The starting design was a nanobody that lay against an alpha/beta hydrolase from Nocardia, with CDR2 on a largely hydrophobic helix, CDR1 beside it and CDR3 along the neighbouring loops.

Target sequence: MLALAAATSYTGADDRPDFAAPIYPPTWHEYRVPADAPPLFLCFAAEDPGDGVLEGNLALHRAWRAADAPVELHAYERGGHGFAERAMGLPCDTWMDRYLDWVRMHGF

Starting nanobody: QVQLVESGGGLVQPGGSLRLSCAASGITSGLSIMGWYRQAPGKQRELVARSIFGRLTKYADSVKGRFTISRDNDKSTVYLQMNSLKPEDTAVYYCNIQPFDSRSGTFESSWGQGTQVTVSS

Here is the predicted structure of the unmutated complex.
């Protein structure tokens, strides 16, 4: 099950993830964010050519904020799509450090 | 699809040790979240230990100092070494692995079938 789907479609405590961290996910504009939605970490590159990545990730962050659920967003200027396991010589190379900082902050 | 096989459970006396193994197949990324959970009868499933990318480890307070999560990078196997076992550790233990898929940018969670650990005189 994809991380974003798991964070929005759980049925109870046994299938609710402790946190979700989709990286440059393909996203939809309409979300039903649960009242107890788990903390969310997002990152993407603004130049990502993927359909709906830029606008969808911004909308997803807004939806989590509107539900008063914890969310962190890193929007890098460059990196294209699929930068997570590549060394590009760009600021997006640090996304994993930001993710681990976020995990430490929450104590996950 | 990732397939998980747990082993190493069983019956042990208080103070004893067990080592659980979780052999994973189908993992192609070095980026994964790996963990062990347990569920005792009538209780909710709880985190026992989690390793994120091999860089950050968390243990439940009730097992700190007694349990150790580790992995064998060559064989895609996750271990839980359980020392100084107590009756309160009796539960079904589940392996959870969330490999990263760089193309889709997602972690896809997979669970083992569970292995019983019973700590009793």
């Amino acid at each position: 099950m994809l991380a974003l789907a798991a964070a929005t479609s759980y049925t109870g405590a046994d299938d609710r993830p402790d946190f979700a961290a989709p990286i440059y996910p393909p996203t939809w504009h309409e979300y039903r964010v649960p009242a107890d939605a788990p903390p969310l970490f997002l990152c993407f590159a603004a130049e990502d050519p993927g359909d709906g990545v830029l606008e969808g990730n911004l909308a997803l962050h807004r939806a989590w904020r509107a539900a008063d659920a914890p969310v962190e967003l890193h929007a890098y200027e460059r990196g294209g799509h699929g930068f997570a396991e590549r060394a590009m010589g760009l600021p997006c190379d640090t996304w994993m450090d930001r993710y681990l900082d976020w995990v430490r902050m929450h104590g996950f | 699809q990732v397939q998980l096989v747990e082993s190493g459970g069983g019956l042990v006396q208080p103070g004893g040790s067990l080592r659980l193994s979780c052999a994973a197949s189908g993992i192609t990324s070095g980026l994964s979240i790996m963990g062990w959970y347990r569920q005792a009868p009538g209780k909710q499933r709880e985190l026992v230990a989690r390793s994120i990318f091999g860089r950050l480890t968390k243990y439940a307070d009730s097992v700190k100092g007694r349990f150790t999560i580790s992995r064998d990078n060559d064989k895609s196997t996750v271990y839980l070494q359980m020392n100084s076992l107590k009756p309160e550790d009796t539960a079904v233990y589940y392996c959870n692995i969330q490999p990263f898929d760089s193309r889709s940018g997602t972690f896809e969670s997979s669970w083992g079938q569970g292995t019983q650990v019973t700590v009793s005189s």

Every structure and outcome here was computed, and no affinity was measured. Residues are numbered sequentially along each chain, without an antibody numbering scheme.

In CDR2, Ile52, Phe53 and Leu56 covered the target helix from Trp95 to Arg104, while Arg50 and Arg55 formed salt bridges with target Asp18 and Asp97. CDR1 reached target Glu85, and the CDR3 backbone hydrogen-bonded to target Ile23, Tyr24 and His81. Each mutant was built on, and compared with, the best design so far, called the incumbent.

## Mutant 1

The p.Ile52Arg/p.Phe100Leu variant was predicted to bind about as well as the starting design, which remained the incumbent. Binder Arg52 kept the isoleucine's packing on target Leu100 and Val103, presumably through its aliphatic stem, and added a hydrogen bond to Tyr99. The new CDR3 leucine exchanged target Ile23, Ala84 and Glu85 for Trp95. The salt bridge to target Asp18 disappeared, so gains and losses may have cancelled.

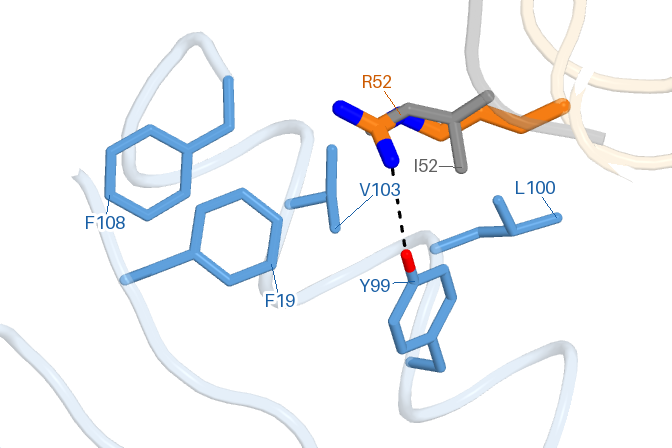
The p.Ile52Arg site, with the old side chain gray, the new one orange, and target residues, including Tyr99, Leu100 and Val103, blue. Each close-up shows one of several predicted models, with close polar atoms joined by dashes; the discussion ignores those that don't recur across predictions.

## Mutant 2

Introducing p.Ser29Lys/p.Ile33Glu lowered predicted affinity. Binder Ser29 had hydrogen-bonded to target Glu85, whereas the lysine found no lasting partner. Binder Glu33 traded packing on target Phe19 for a hydrogen bond to Tyr99. A carboxylate is costly to desolvate among aromatic rings, which may have contributed.

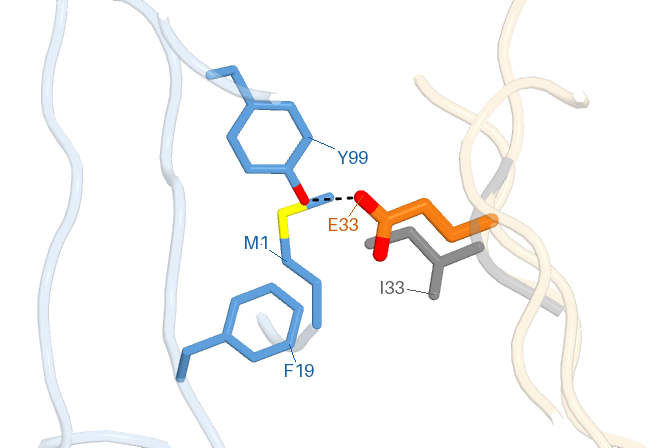
The p.Ile33Glu site with target Met1, Phe19 and Tyr99.

## Mutant 3

Variant p.Arg50Ser/p.Arg55Lys behaved in the model as a severely compromised binder. Serine at binder position 50 lost both the salt bridge to target Asp18 and the packing on Phe19. Binder Lys55 still lay on target Met96 and Leu100 but no longer paired with Asp97, so positive charge alone did not preserve that bridge.

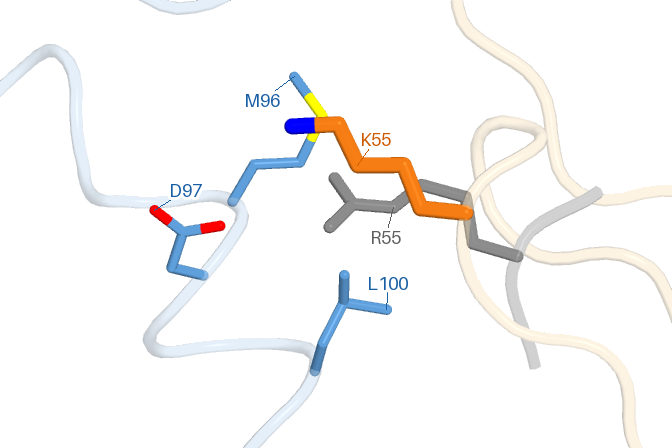
The p.Arg55Lys site with target Met96, Asp97 and Leu100.

## Mutant 4

For this nanobody, p.Ser104Phe/p.Gly105Tyr hindered predicted binding. Binder Phe104 reached target Leu2, and binder Tyr105 kept the backbone bond to target Ile23 while adding contacts with Tyr24, Pro26 and His81. However, CDR1 let go of target Glu85, suggesting that the added bulk displaced neighbouring parts of the interface.

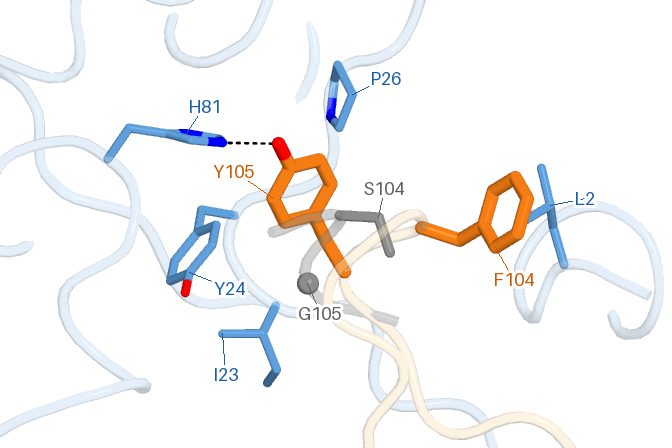
The p.Ser104Phe/p.Gly105Tyr sites with target Leu2, Ile23, Tyr24, Pro26 and His81.

## Mutant 5

Set against the incumbent, p.Leu56His/p.Thr106Ser was a stronger predicted binder, and both substitutions were carried forward. Binder His56 gave up the leucine's packing on target Leu100 and Arg104, kept Val103 and hydrogen-bonded to the Phe108 backbone. Binder Ser106 stayed on target Leu2 and bonded to the Ala3 backbone, while binder Arg55 gained a backbone bond to target Arg104. Satisfying exposed main-chain groups plausibly helped, though neither substitution can be credited alone.

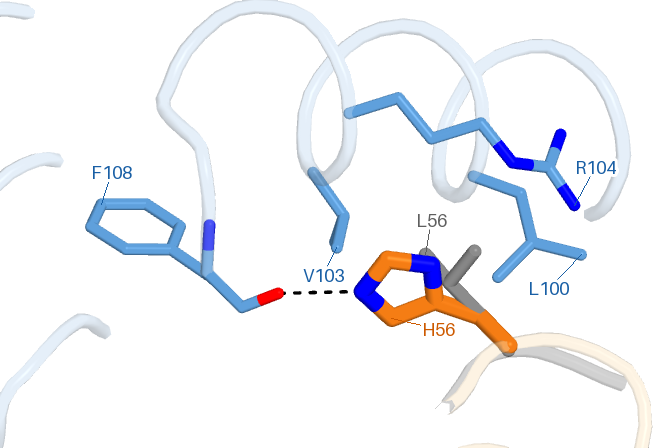
The p.Leu56His site with target Leu100, Val103, Arg104 and Phe108.

## Mutant 6

The p.Ile52Ser/p.Gly105Phe pair sharply lowered expected affinity. In the incumbent, Ile52 had rested on target Tyr99, Leu100 and Val103, and Gly105 had bonded to the backbone of target Ile23. The mutant could not be placed reliably on the target, so there were no new contacts to interpret. Lost hydrophobic packing and a crowded CDR3 were only possibilities.

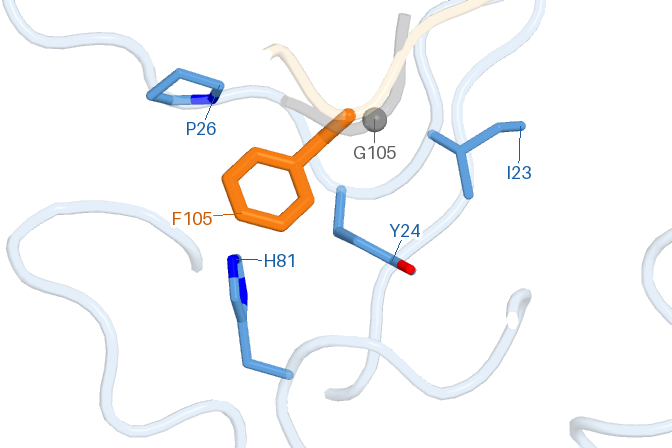
The p.Gly105Phe site with target Ile23, Tyr24, Pro26 and His81.

## Mutant 7

Variant p.His56Leu/p.Ser109Asp was modelled as a poorer binder. The restored leucine regained target Leu100 and Arg104 but lost the bond to the Phe108 backbone, and binder Arg55 lost its backbone bond to target Arg104. A new main-chain bond between binder Asp109 and target Met1 evidently did not compensate. This supported a role for the histidine, although the aspartate may have carried its own cost.

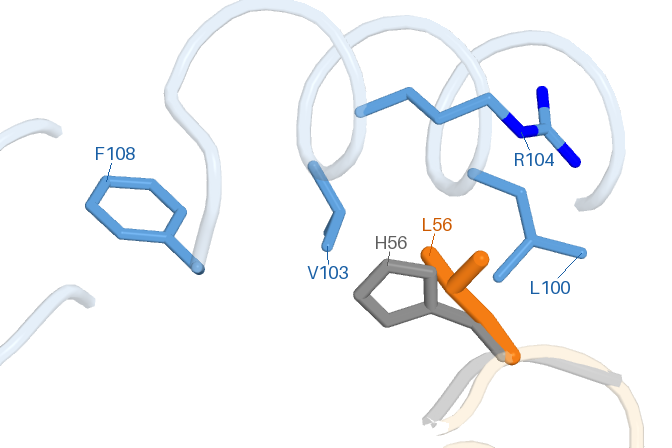
The p.His56Leu site with target Leu100, Val103, Arg104 and Phe108.

## Mutant 8

In the predictions, p.Arg55Pro/p.Gly105Ala greatly hindered binding. Proline at binder position 55 abandoned the arginine's contacts with target Asp97, Leu100 and Arg104, and its ring may also have strained the CDR2 turn. Binder Ala105 kept its backbone bond and added packing on target Ile23 and Tyr24, but CDR1 again lost hold of target Glu85.

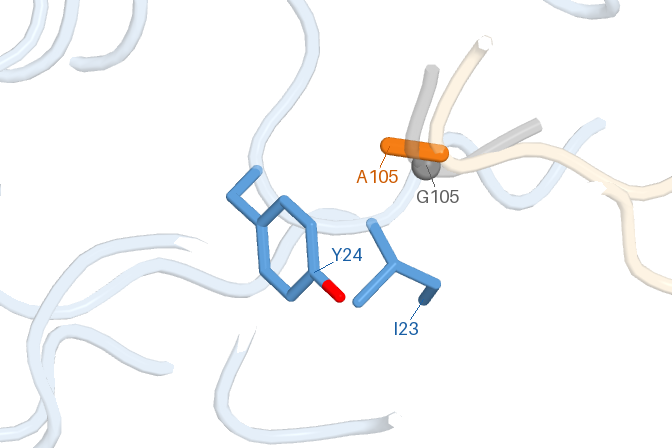
The p.Gly105Ala site with target Ile23 and Tyr24.

## Mutant 9

The p.Arg55Leu/p.Phe107Ser variant was a weaker predicted binder than the incumbent. Binder Leu55 preserved packing on target Leu100 but had no charge to offer Asp97. Binder Phe107 had rested on target Ala21, whereas the small serine only grazed Met1. Either loss could have accounted for the decline.

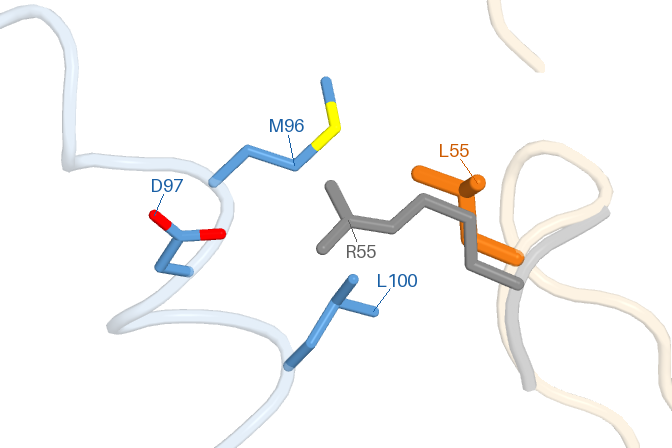
The p.Arg55Leu site with target Met96, Asp97 and Leu100.

## Mutant 10

With p.Lys58Ile/p.Gly105Tyr, computed affinity fell steeply. Binder Ile58 lay against target Gly107 and Phe108 but could not donate the lysine's hydrogen bond to the Gly107 backbone. Binder Tyr105 again engaged target Tyr24, Pro26 and His81, and again packing elsewhere on target Ala84 and Glu85 was lost. Its local gains seemed to come at its neighbours' expense.

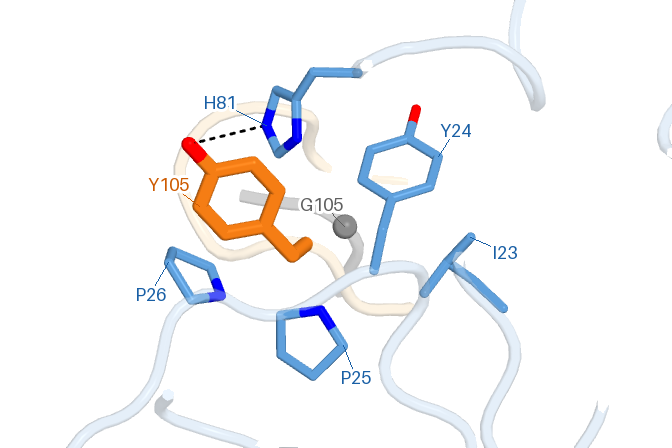
The p.Gly105Tyr site with target Ile23, Tyr24, Pro26 and His81.

## Mutant 11

Variant p.Phe53Tyr/p.Ser104Leu behaved in the model much like the incumbent and was not retained. Binder Tyr53 stayed on target Met96 and Tyr99 and exchanged Leu100 for Trp95, suggesting that a similar ring could fill this site. Binder Leu104, like the serine, only skimmed the target. Elsewhere, gains in CDR3 may have offset its lost backbone bond to target Ile23 and reduced packing by binder Leu31.

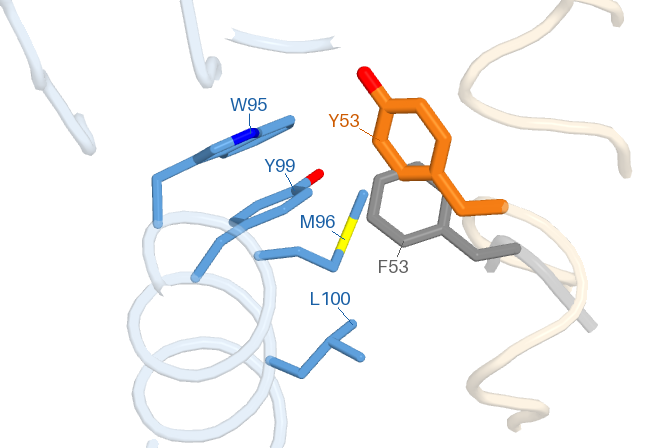
The p.Phe53Tyr site with target Trp95, Met96, Tyr99 and Leu100.

## Mutant 12

For this binder, p.Arg55His/p.Lys58Phe was predicted to hinder binding. The histidine kept the contacts with target Leu100 and Arg104 but not the salt bridge to Asp97. The phenylalanine stayed against target Phe108 without bonding to the Gly107 backbone. Both rings thus preserved packing while giving up a polar interaction, the likely cost.

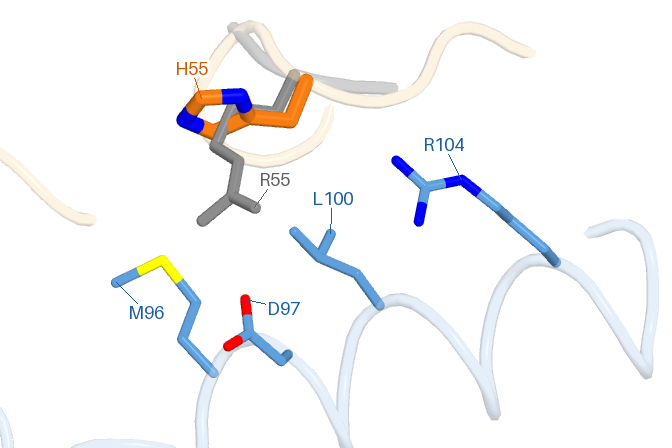
The p.Arg55His site with target Met96, Asp97, Leu100 and Arg104.

## Mutant 13

Compared with the incumbent, p.Ile52Glu/p.Ser109Val was expected to bind more weakly. Binder Glu52 hydrogen-bonded to target Tyr99 but left Leu100 and Val103, while binder Val109, like the serine, merely brushed target Met1. The salt bridge to target Asp18 went, as did binder Ser106's contacts with target Leu2 and Ala3. Glutamate probably covered the hydrophobic patch less well than the longer arginine had.

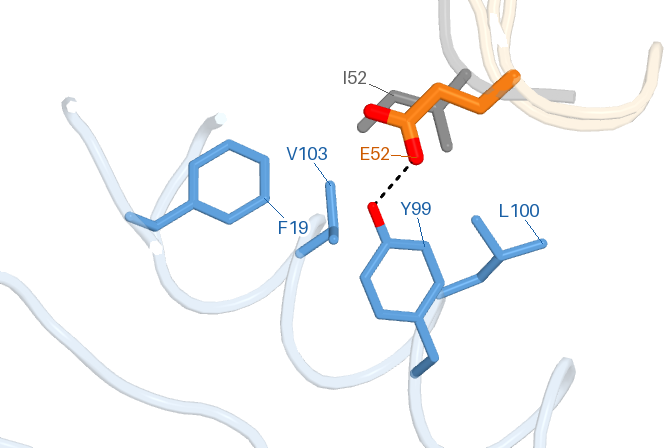
The p.Ile52Glu site with target Phe19, Tyr99, Leu100 and Val103.

## Mutant 14

Introducing p.Lys58Leu/p.Phe100Arg greatly reduced predicted affinity. Binder Arg100 replaced packing on target Ile23, Ala84 and Glu85 with a salt bridge to Glu85. Binder Ser29 and Leu31 lost that same glutamate, so the bridge may simply have displaced existing partners. Meanwhile, binder Leu58 kept target Phe108 but forfeited the bond to the Gly107 backbone.

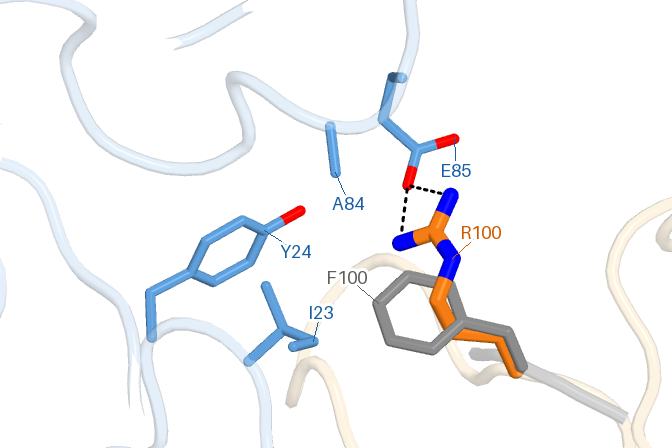
The p.Phe100Arg site with target Ile23, Tyr24, Ala84 and Glu85.

## Mutant 15

Variant p.Leu31Thr/p.Phe107Met behaved as an improved binder in the predictions and became the incumbent. Binder Thr31 made no persistent contact where leucine had touched target Glu85, Trp95 and Met96, and binder Met107 lay on target Leu2 instead of Ala21. Elsewhere, binder Ile33, Arg55 and Phe100 gained packing on target Phe19, Met96 and Trp95, respectively, although other contacts, including binder Ser29's hydrogen bond, were lost. The smaller threonine and flexible methionine may have let the loops settle, but the contacts did not clearly explain the gain.

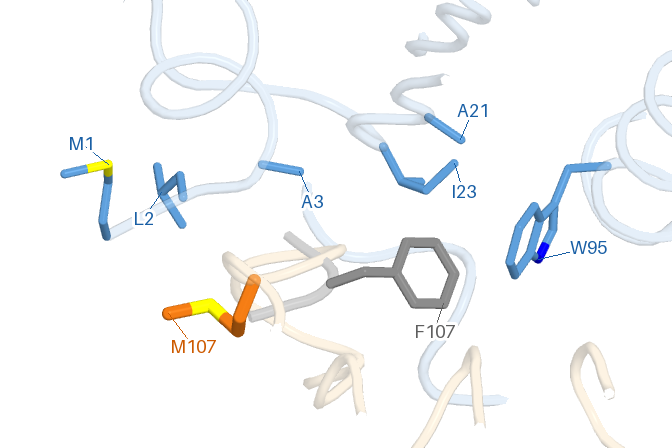
The p.Phe107Met site with target Leu2, Ala3, Ala21 and Ile23.

## Mutant 16

The p.Arg55Ile/p.Ser104Arg pair badly hindered modelled binding. Binder Ile55 held on to target Leu100 but lost Met96 and the Asp97 salt bridge, and binder Ile52 came off target Tyr99. The new CDR3 arginine packed against target Leu2, which the serine had scarcely reached, but this was apparently little compensation.

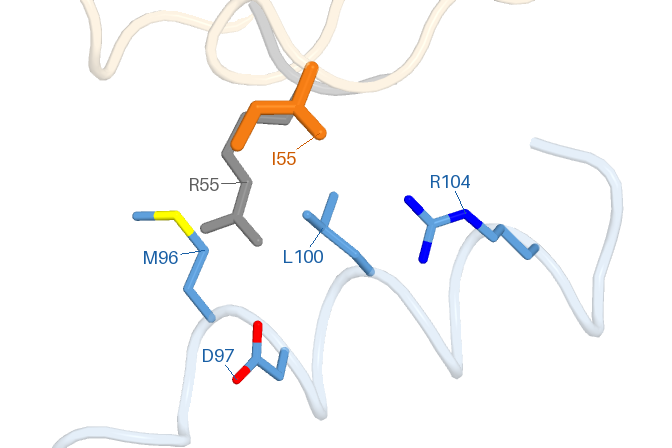
The p.Arg55Ile site with target Met96, Asp97, Leu100 and Arg104.

## Mutant 17

Set against the incumbent, p.Phe53Trp/p.Arg55Phe was a far weaker predicted binder. Binder Trp53 kept the same target partners, Trp95, Met96 and Tyr99. Binder Phe55 retained target Leu100 and gained a backbone bond to Arg104, but lost Met96 and Asp97. CDR3 also lost contacts with target Leu2, Ala3 and Ala21, so a shift caused by the bulky rings may have compounded the missing salt bridge.

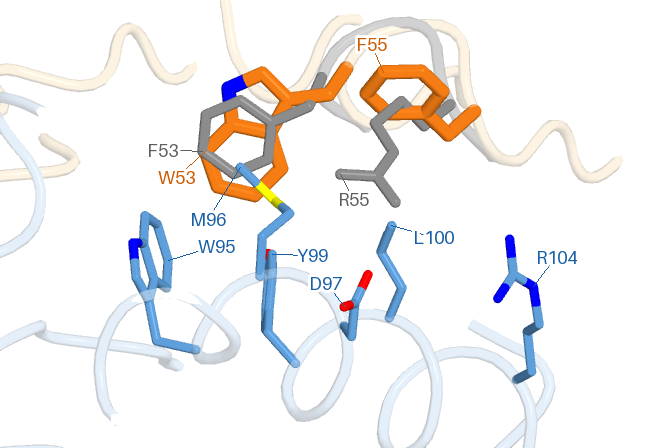
The p.Phe53Trp/p.Arg55Phe sites with target Trp95, Met96, Asp97, Tyr99 and Leu100.

## Mutant 18

The p.Ile52Leu/p.Arg103Gly substitutions lowered computed affinity. Binder Leu52 kept target Tyr99, Leu100 and Val103 but lost Phe19, and nearby packing thinned. Binder Gly103 lost the arginine's backbone bond to target His81. Altered branching may have spoiled the fit in CDR2, or glycine's flexibility may have loosened CDR3.

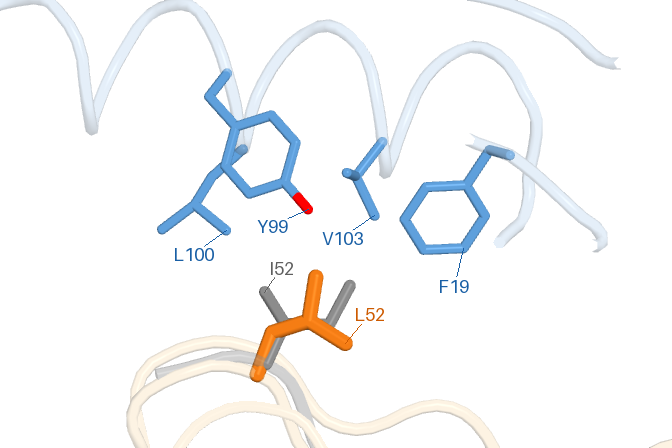
The p.Ile52Leu site with target Phe19, Tyr99, Leu100 and Val103.

## Mutant 19

Variant p.Phe53Met/p.Phe100Trp was modelled as a much poorer binder. Binder Met53 kept only target Met96, losing the aromatic neighbours Trp95 and Tyr99. Binder Trp100 stayed on target Trp95 and added Ile23, while other CDR3 contacts with target Leu2, Ala6 and Ala21 disappeared. Removing one ring and enlarging the other could both have hurt.

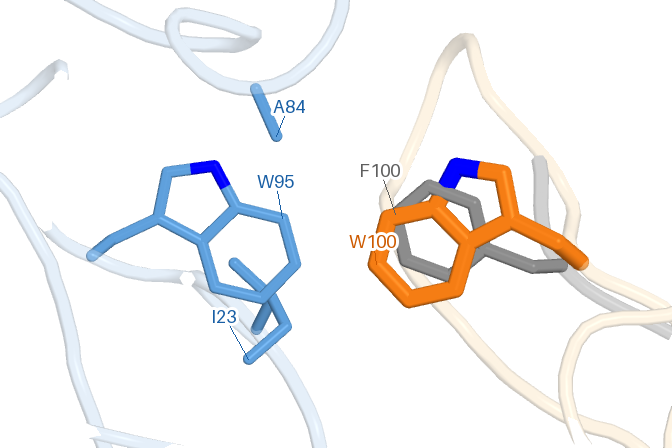
The p.Phe100Trp site with target Ile23, Ala84 and Trp95.

## The final design and what the predictions favored

The best design was mutant 15, which carried p.Leu31Thr/p.Leu56His/p.Thr106Ser/p.Phe107Met and was predicted to bind far better than the start, with a confidently modelled interface.

Final nanobody: QVQLVESGGGLVQPGGSLRLSCAASGITSGTSIMGWYRQAPGKQRELVARSIFGRHTKYADSVKGRFTISRDNDKSTVYLQMNSLKPEDTAVYYCNIQPFDSRSGSMESSWGQGTQVTVSS

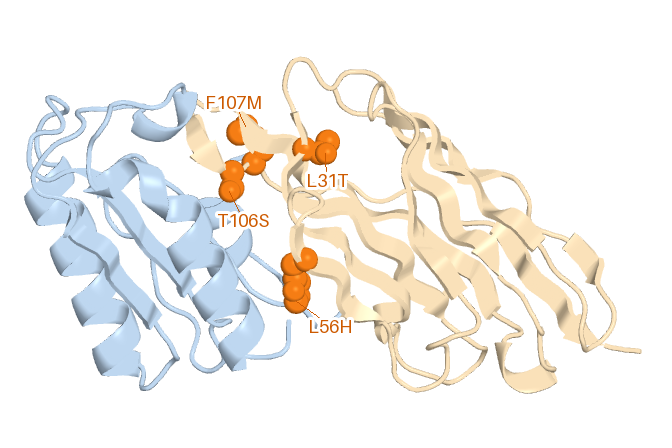
The final complex, with the target pale blue, the binder pale orange and side chains that differ from the start as orange spheres.

Because substitutions came in pairs, preferences at single positions remain inferences. The predictions favored a hydrophobic centre, with binder Ile33 and Ile52 on target Phe19, and binder Ile52, Phe53 and Phe100 on the helix carrying target Trp95, Tyr99 and Val103. Tyrosine at 53 was tolerated, as was arginine at 52 together with leucine at 100. Around that centre they favored basic side chains: binder Arg50 for target Asp18, binder Arg55 for target Asp97, and binder Lys58 for the backbone of target Gly107. Every mutant that replaced one of these basic residues fared worse.

At the edges, the predictions favored hydrogen bonds to the target backbone from binder His56 and Ser106, along with the pairing of a small Thr31 and a flexible Met107. They disfavored designs with glutamate at binder position 33 or 52, tryptophan at 53 or 100, or any of the side chains tried in place of Gly105, even when the new residue made extra contacts of its own.